The target is a PAAR domain-containing protein from Burkholderia.

Target sequence, whose residues are cited without a prefix: MTRSLIVLGNTSTHGGAVQTATTGLMVNGIPVAGHGDILQCPMHGPVALQASGSGMQSNGKAPIRDGDTAACGATLIASRSRVTWAG

Starting antibody Fv, with heavy (H:) and light (L:) chains each numbered sequentially: VH: EVQLVQSGAEVKKPGESLKISCKGSGYTFTDYQIGWVRQMPGKGLEWMGVIYPKESKARYSPSFQGQVTISADKSISTAYLQWSSLKASDTAMYYCARIHIRTSRDDSGYYLDVWGKGTTVTVSS VL: QSVLTQPPSASGTPGQRVTISCSGSSSNIRYLDVYWYQQLPGTAPKLFIYRDDERASGVPDRFSGSKSGTSASLAISGLRSEDEADYYCAAFDMNTGELVFGTGTKVTVL

Modelled complex:
């Protein structure tokens, strides 16, 4: 099943924004985040993103998808993204 | 109806302590963050910091770190902004606001959707 | 810290179009949503525009938002006396981890 990709600036259930996005993929000109990229969380500070999928990687990193989590327990929200990724 | 009700105006002297309140109603208080915004007389809006009452965790803008304490009592749906020793430069209007975070792709964001009416704090000798 | 820069004032006569700029950076406006707040004299701010260009409930359609690169803009077409207020842009800054407000623009109706 597929879910929308998380890109630089997407928020979470804790708020904040994805600060780094190092997969090398782009959605509408915005970089796509991968496993180990950083969410700047207003509650917990900078925390790592955790990919749930075991599928394809880019630059050695699994892309983060809508509903994946950060280390602080926040759930990522793929606002305005239309591009999906198979898990 | 979602509301944030702030405590009344305060007139204080330098060196005194103060704790002002912001009571939320009409929603599940622990599901949202509460932010604090300062507006000095005739000046713009300044972000002070935020609390997530569910975790009792506050974070501060660097300019306000160590200058104020942000706290909450979730049993009475109330957030607080507190000074241990007021200065004349603390004279300002202080707003609390609820931070909206939606989980829908079509309606996501991080913004101040409900504002209190503000608490005027005057600190003068 | 990070600053969103707005002109300190803007003015027009009734019926004119007034545009307010908000200049930011790659850590905020370029990649993150921009919000606009109206503050009428003596009142708390109120959300007018969210997600760059979407009007909040009850906001007249003569208010519109836009964004290009690291700059955002609020336009008021058909200016009316009730539009006389202070206007603030806001965005989250991904480098500092905090919300940031613009410097504010006082709109005067002549």
């Amino acid at each position: 099943m597929t879910r929308s990709l998380i890109v630089l600036g997407n928020t979470s259930t804790h708020g904040g924004a994805v600060q780094t996005a190092t997969t090398g993929l782009m959605v509408n000109g915005i970089p796509v985040a991968g496993h180990g990229d950083i969410l700047q969380c207003p509650m917990h500070g900078p925390v790592a993103l955790q990919a749930s999928g075991s599928g394809m990687q880019s630059n050695g990193k699994a892309p983060i998808r809508d509903g994946d989590t950060a280390a602080c327990g926040a759930t990522l929200i793929a606002s305005r993204s239309r591009v999906t990724w198979a898990g | 109806e979602v509301q944030l009700v702030q405590s009344g105006a305060e007139v204080k002297k330098p060196g005194e302590s103060l704790k002002i309140s912001c009571k939320g109603s009409g929603y599940t208080f622990t599901d949202y963050q509460i932010g604090w915004v300062r507006q000095m007389p005739g000046k713009g809006l300044e972000w002070m910091g935020v609390i997530y009452p569910k975790e009792s965790k506050a974070r501060y803008s660097p300019s306000f770190q160590g200058q104020v304490t942000i706290s909450a009592d979730k049993s009475i749906s109330t957030a607080y902004l507190q000074w241990s020793s007021l200065k004349a430069s603390d004279t300002a209007m202080y707003y609390c606001a609820r931070i909206h975070i939606r989980t829908s792709r079509d309606d996501s964001g991080y913004y101040l959707d409900v504002w209190g009416k503000g608490t005027t704090v005057t600190v003068s000798s | 810290q990070s600053v969103l820069t707005q002109p300190p004032s803007a003015s027009g006569t009734p019926g004119q179009r007034v545009t307010i700029s908000c200049s930011g950076s790659s850590s905020n406006i370029r990649y993150l949503d921009v919000y606009w707040y109206q503050q009428l004299p003596g009142t708390a701010p109120k959300l007018f525009i969210y997600r760059d260009d979407e009007r909040a409930s009850g906001v007249p359609d003569r208010f519109s938002g836009s964004k290009s690169g690291t700059s955002a803009s609020l336009a008021i077409s058909g200016l009316r006396s009730e539009d006389e207020a202070d206007y603030y842009c806001a965005a989250f800054d991904m480098n500092t981890g905090e919300l940031v407000f613009g410097t504010g623009t006082k709109v005067t109706v002549l």

All structures and changes in binding described here are computational predictions rather than laboratory measurements.

## Candidate 1: H:Y110F + L:F92M

The binder is altered by H:Y110F + L:F92M, and its predicted grip is greatly loosened relative to the starting design, the first incumbent. H:Y110 in CDR-H3 rests against G15 and P42, while L:F92 in CDR-L3 covers G16, A17, Q40 and P42. The replacements remove a hydroxyl from one and the ring from the other, and the candidate cannot be placed reliably on the target. Either change may be responsible.

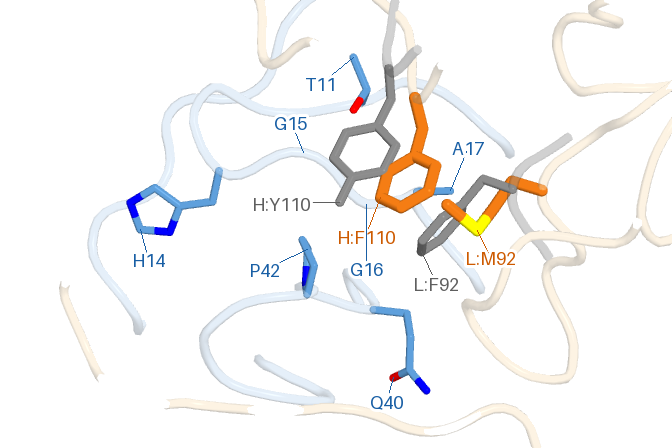
H:Y110F + L:F92M near G15, G16, A17, Q40 and P42, with old side chains gray, new ones orange and target residues blue. Dashes in these pictures mark polar contacts in a single prediction; the text goes by what most predictions agree on, which may be fewer bonds.

## Candidate 2: H:R59Y + H:S108N

H:R59Y + H:S108N appears severely detrimental to predicted binding. In the incumbent, H:R59 of CDR-H2 lies along P42 and M43 and hydrogen-bonds to the P42 backbone, and H:S108 of CDR-H3 hydrogen-bonds to S79. Tyrosine may be too rigid to mimic arginine's reach, but the modelled arrangement is uncertain and the two effects cannot be separated.

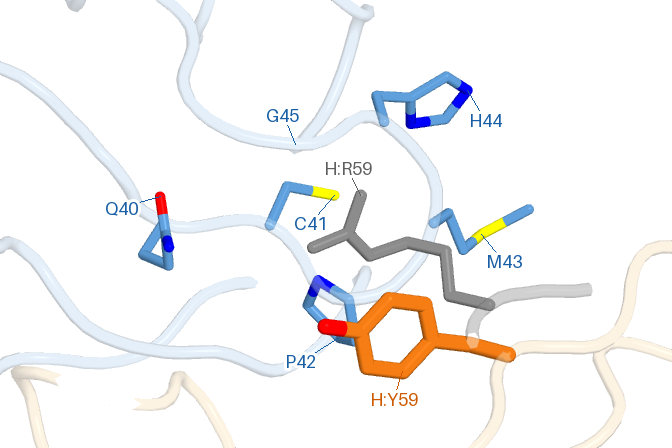
H:R59Y beside target residues C41, P42, M43 and H44.

## Candidate 3: H:Y110E

The candidate carrying H:Y110E underperforms the incumbent in the prediction. A charged carboxylate replaces the ring that lay against G15 and P42, and no dependable binding geometry emerges. Glycine and proline offer no compensating charge, so they plausibly suit a flat aromatic partner better.

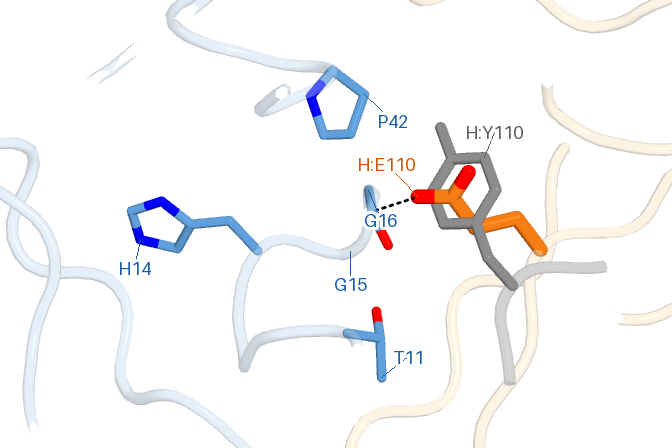
H:Y110E near target residues H14, G15 and P42.

## Candidate 4: H:Q33H

Grafting H:Q33H onto the incumbent improves its modelled grip, and the replacement is carried forward. In CDR-H1, the glutamine contacts M43 and hydrogen-bonds to the backbone of target H14; the histidine keeps only the M43 contact. The H:S108 hydrogen bond to S79 and the L:D33 salt bridge with R80 also disappear. An imidazole ring may sit well against methionine, but the contacts alone do not explain the gain.

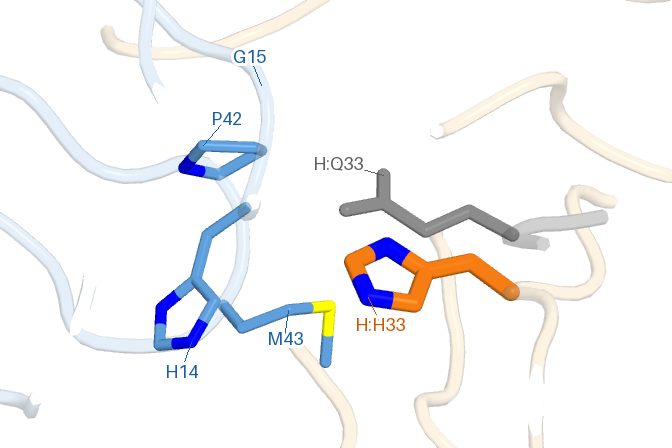
H:Q33H beside target residues H14 and M43.

## Candidate 5: H:Y110P

The binder is altered by H:Y110P, which sharply loosens its expected grip. The tyrosine's contacts with G15 and P42 give way to a complex that cannot be modelled with confidence. Proline lacks the broad aromatic face and also constrains the backbone, so both lost coverage and a distorted CDR-H3 are possible causes.

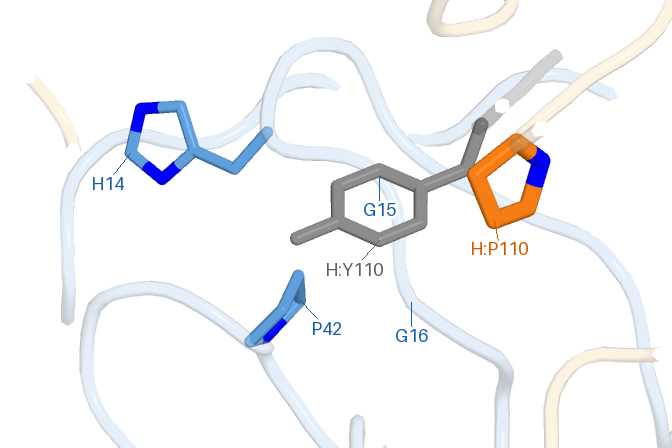
H:Y110P near target residues G15, G16 and P42.

## Candidate 6: H:A58T + L:M94F

H:A58T + L:M94F appears beneficial to predicted binding, and both replacements enter the incumbent. In CDR-L3, L:F94 retains methionine's contacts with L8 and Q19 and its backbone hydrogen bonds to Q19 and Q40, while extending onto A17. Neighbouring L:N95 gains a hydrogen bond to Q19. In CDR-H2, H:A58 only grazes M43, and threonine makes no persistent contact. Fuller coverage of a nonpolar patch by the ring is an attractive explanation, although neither replacement is tested alone.

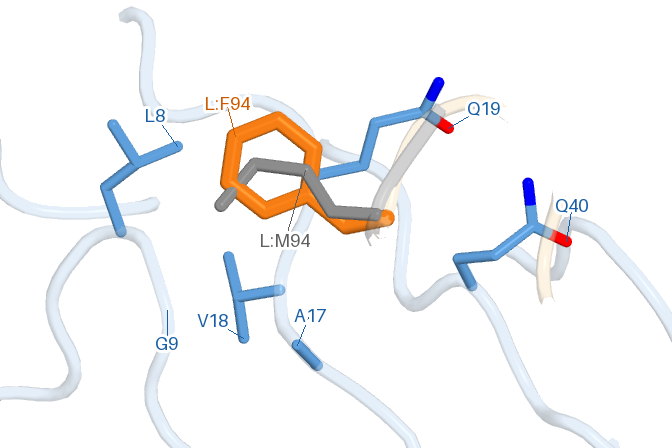
L:M94F among target residues L8, A17, Q19 and Q40.

## Candidate 7: H:I101V

With H:I101V, the candidate roughly matches the incumbent's computed binding and is not retained. The CDR-H3 isoleucine rests on target H14, whereas the shorter valine merely brushes T13. Elsewhere, H:R105 forms a salt bridge with D66. The changes may offset each other, or both may matter little.

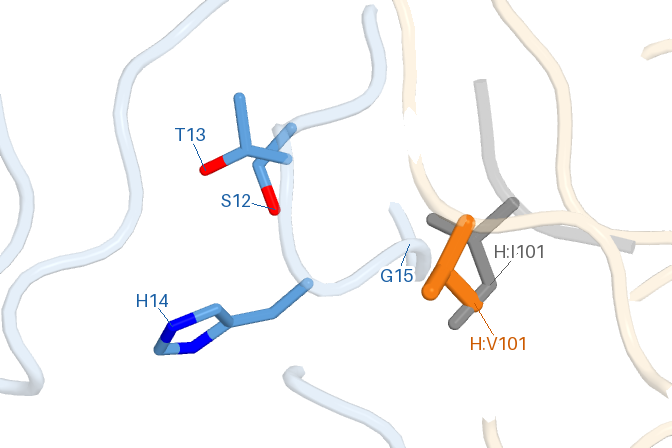
H:I101V beside target residues T13 and H14.

## Candidate 8: H:Y110K

Grafting H:Y110K onto the incumbent loosens its predicted grip drastically. Lysine puts a flexible, charged chain where the ring met G15 and P42, and the binder's placement becomes unreliable. Since both charges and proline fare poorly here, the likely common cause is loss of the tyrosine's fit against this uncharged surface.

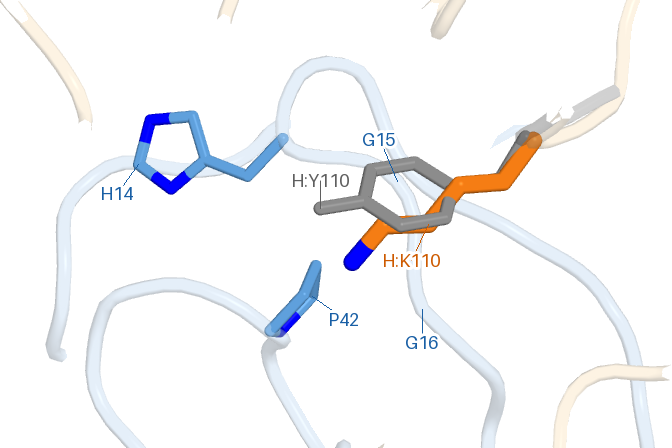
H:Y110K, laid onto the earlier design's pose, near target residues G15 and P42.

## Candidate 9: L:L32V

The binder is altered by L:L32V, and its modelled grip tightens, making this candidate the incumbent. The CDR-L1 leucine presses against G9 and A17, which valine only just reaches. Less contact does not itself explain the improvement. One possibility is that the smaller side chain leaves more room for L:F94, which also lies against A17.

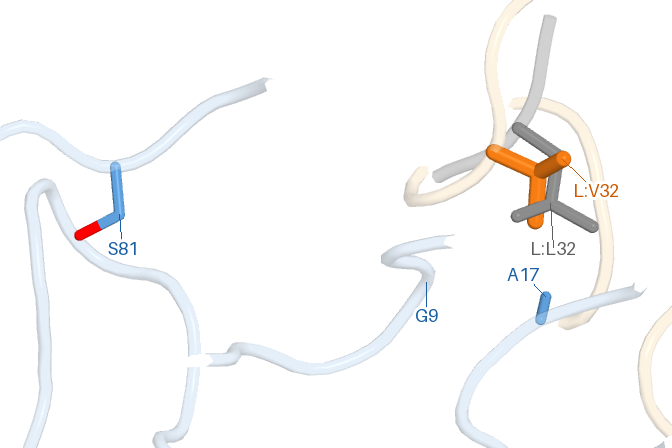
L:L32V near target residues G9 and A17.

## Candidate 10: L:T96D

L:T96D appears inconsequential for predicted binding, and the incumbent stands. Although the position lies in CDR-L3, close in sequence to L:F94 and L:N95, neither threonine nor aspartate engages the target consistently. The added charge presumably finds nothing there to attract or repel.

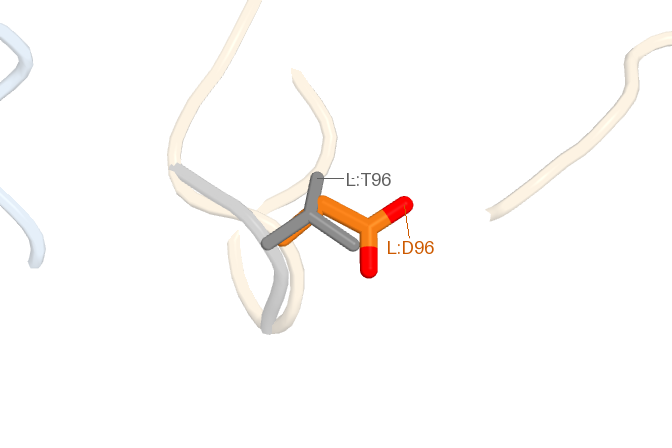
L:T96D, with no target residue close enough to be drawn.

## Candidate 11: H:I101V

Tested in the background containing L:V32, H:I101V again matches the incumbent in the prediction and is set aside. Isoleucine now contacts both T13 and H14 of the target, and valine skims them. No new salt bridge appears this time, which suggests that the extra carbon of isoleucine simply contributes little.

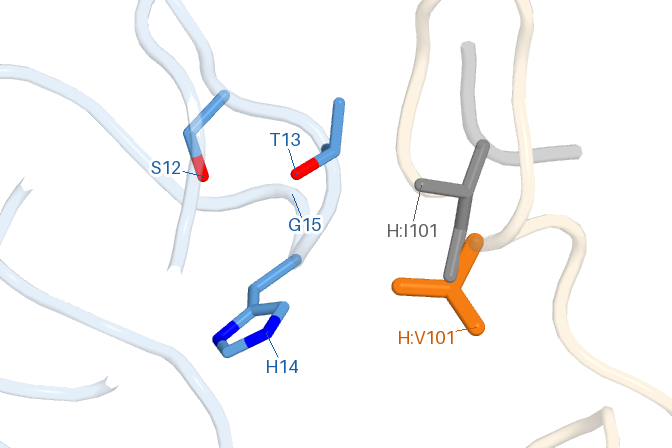
H:I101V next to target residues S12, T13 and H14.

## Candidate 12: L:Y31K

Grafting L:Y31K onto the incumbent greatly weakens its expected hold. The CDR-L1 tyrosine lies against the hydrophobic pair L8 and I30, whereas lysine makes only glancing contact with these and G9. The hydrogen bonds from the L:F94 backbone to Q40 and from L:N95 to Q19 are also lost. The ring therefore seems both to cover a nonpolar patch and to help keep CDR-L3 seated.

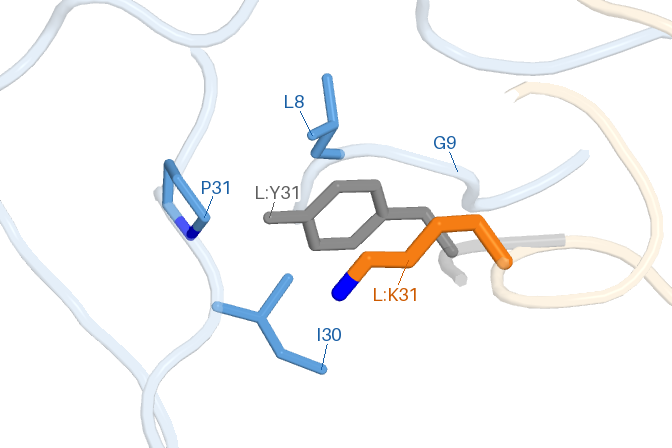
L:Y31K near target residues L8, G9 and I30.

## Candidate 13: H:I34L + L:T96D

The binder is altered by H:I34L + L:T96D, with its computed grip kept much as it was, so neither replacement is adopted. Neither position 34 in CDR-H1 nor position 96 in CDR-L3 has a lasting target contact before or after the change. A salt bridge appears between L:E54 and R80 but brings no evident advantage.

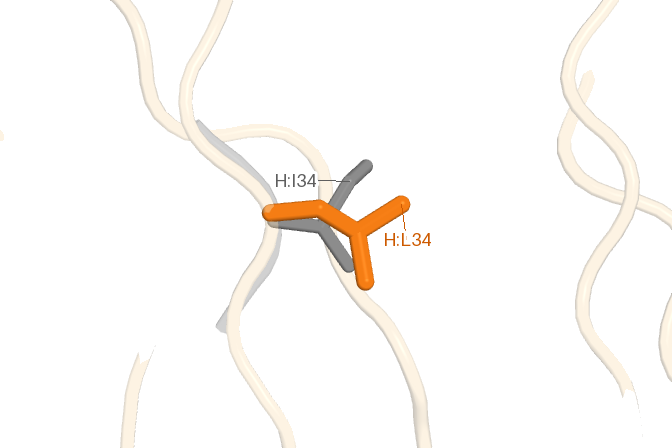
H:I34L, with no target residue near enough to be shown.

## Candidate 14: H:R59E + H:I101F

H:R59E + H:I101F appears detrimental to modelled binding. In the incumbent, H:R59 contacts P42 and M43 and hydrogen-bonds to the backbone of C41; glutamate keeps only the M43 contact. H:F101 meets target T13 and H14 just as isoleucine does. Losing the arginine is the more visible cause, since a carboxylate cannot donate a hydrogen bond to a backbone carbonyl, but a cost from the bulkier phenylalanine cannot be excluded.

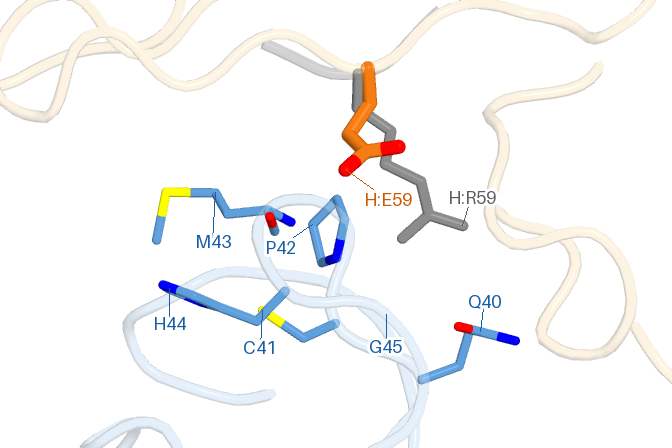
H:R59E beside target residues C41, P42 and M43.

## Candidate 15: H:V50M

The H:V50M candidate is predicted to perform on a par with the incumbent, which is kept. The CDR-H2 valine sits against M43, while the longer methionine makes only marginal contact with P42 and M43. H:R59 gains a hydrogen bond to the P42 backbone as H:E55 loses its bond to target H44. The interface seems to rearrange locally without net benefit.

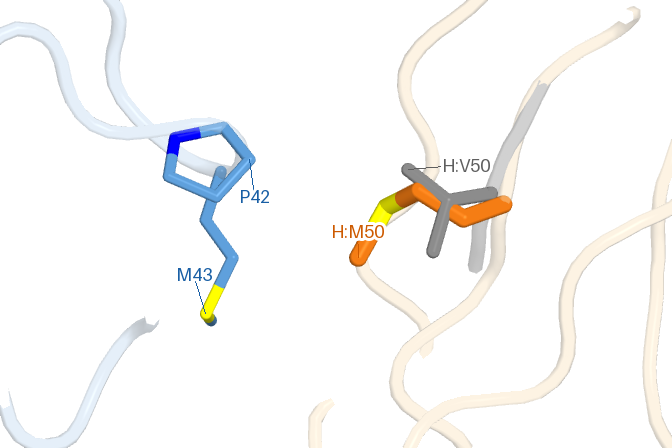
H:V50M near target residues P42 and M43.

## Candidate 16: H:Y52I

Grafting H:Y52I onto the incumbent leaves its predicted grip essentially unchanged, and the tyrosine stays. Both side chains contact M43 from CDR-H2, although with isoleucine the nearby H:V50 no longer does. This position apparently needs nonpolar bulk more than an aromatic ring or a hydroxyl.

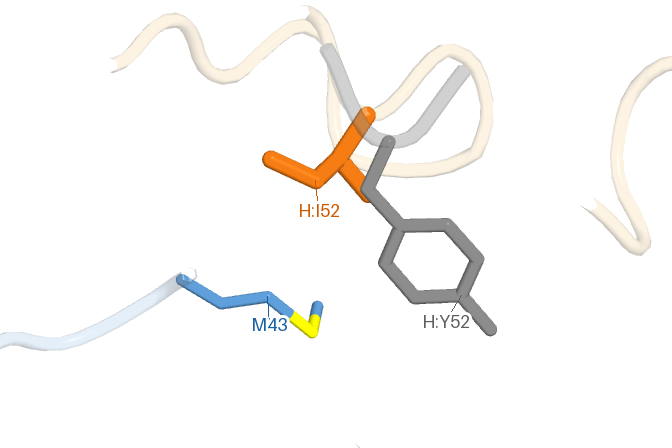
H:Y52I against target residue M43.

## Candidate 17: L:F92Y

The binder is altered by L:F92Y, and its expected grip stays about the same, so the incumbent is retained. Tyrosine preserves the ring's contacts with G16, A17, Q40 and P42 and adds a hydrogen bond to the Q40 backbone. That bond may only repay the cost of removing the hydroxyl from water.

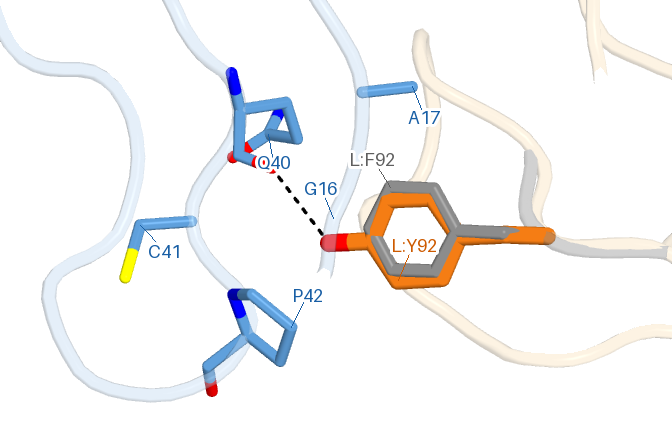
L:F92Y among target residues G16, A17, Q40 and P42.

## The resulting design

The best design overall is candidate 9, which carries H:Q33H + H:A58T + L:L32V + L:M94F. It has a confidently modelled interface and is predicted to bind far better than the starting design.

Its sequence is: VH: EVQLVQSGAEVKKPGESLKISCKGSGYTFTDYHIGWVRQMPGKGLEWMGVIYPKESKTRYSPSFQGQVTISADKSISTAYLQWSSLKASDTAMYYCARIHIRTSRDDSGYYLDVWGKGTTVTVSS VL: QSVLTQPPSASGTPGQRVTISCSGSSSNIRYVDVYWYQQLPGTAPKLFIYRDDERASGVPDRFSGSKSGTSASLAISGLRSEDEADYYCAAFDFNTGELVFGTGTKVTVL

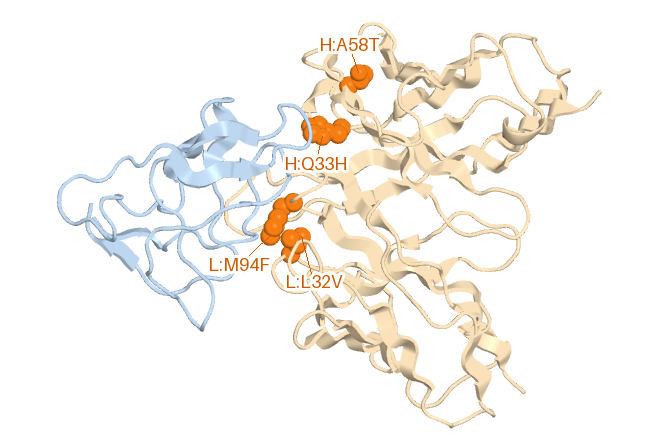
The whole final complex, with the target pale blue, the binder pale orange and side chains that differ from the start as orange spheres.

## What the target asks of a binder

The predictions favor aromatic coverage of the target's uncharged loop surfaces. The clearest preferences are for H:Y110 against G15 and P42 and L:Y31 against L8 and I30. Phenylalanine and tyrosine serve about equally at L:92, over G16, A17, Q40 and P42. L:F94, supported only as part of a paired replacement, covers L8, G9, A17 and Q19 and binds Q19 and Q40 through its backbone. Nearby, valine is preferred to leucine at L:32.

Around M43, the predictions favor histidine over glutamine at H:33 and accept either tyrosine or isoleucine at H:52. H:R59, which reaches the C41 backbone, seems worth keeping, although both candidates that replace it carry a second change. Polar contacts from H:E55 to H44, L:N95 to Q19 and L:D52 to R80 complete the modelled interface, while H:50, H:101 and L:96 tolerate the single replacements tried.

The predictions argue against charge or proline at H:110, lysine at L:31, and the combination H:Y110F + L:F92M. They also give little reason to pursue an extra hydrogen bond or salt bridge for its own sake, since several candidates gain one without improving.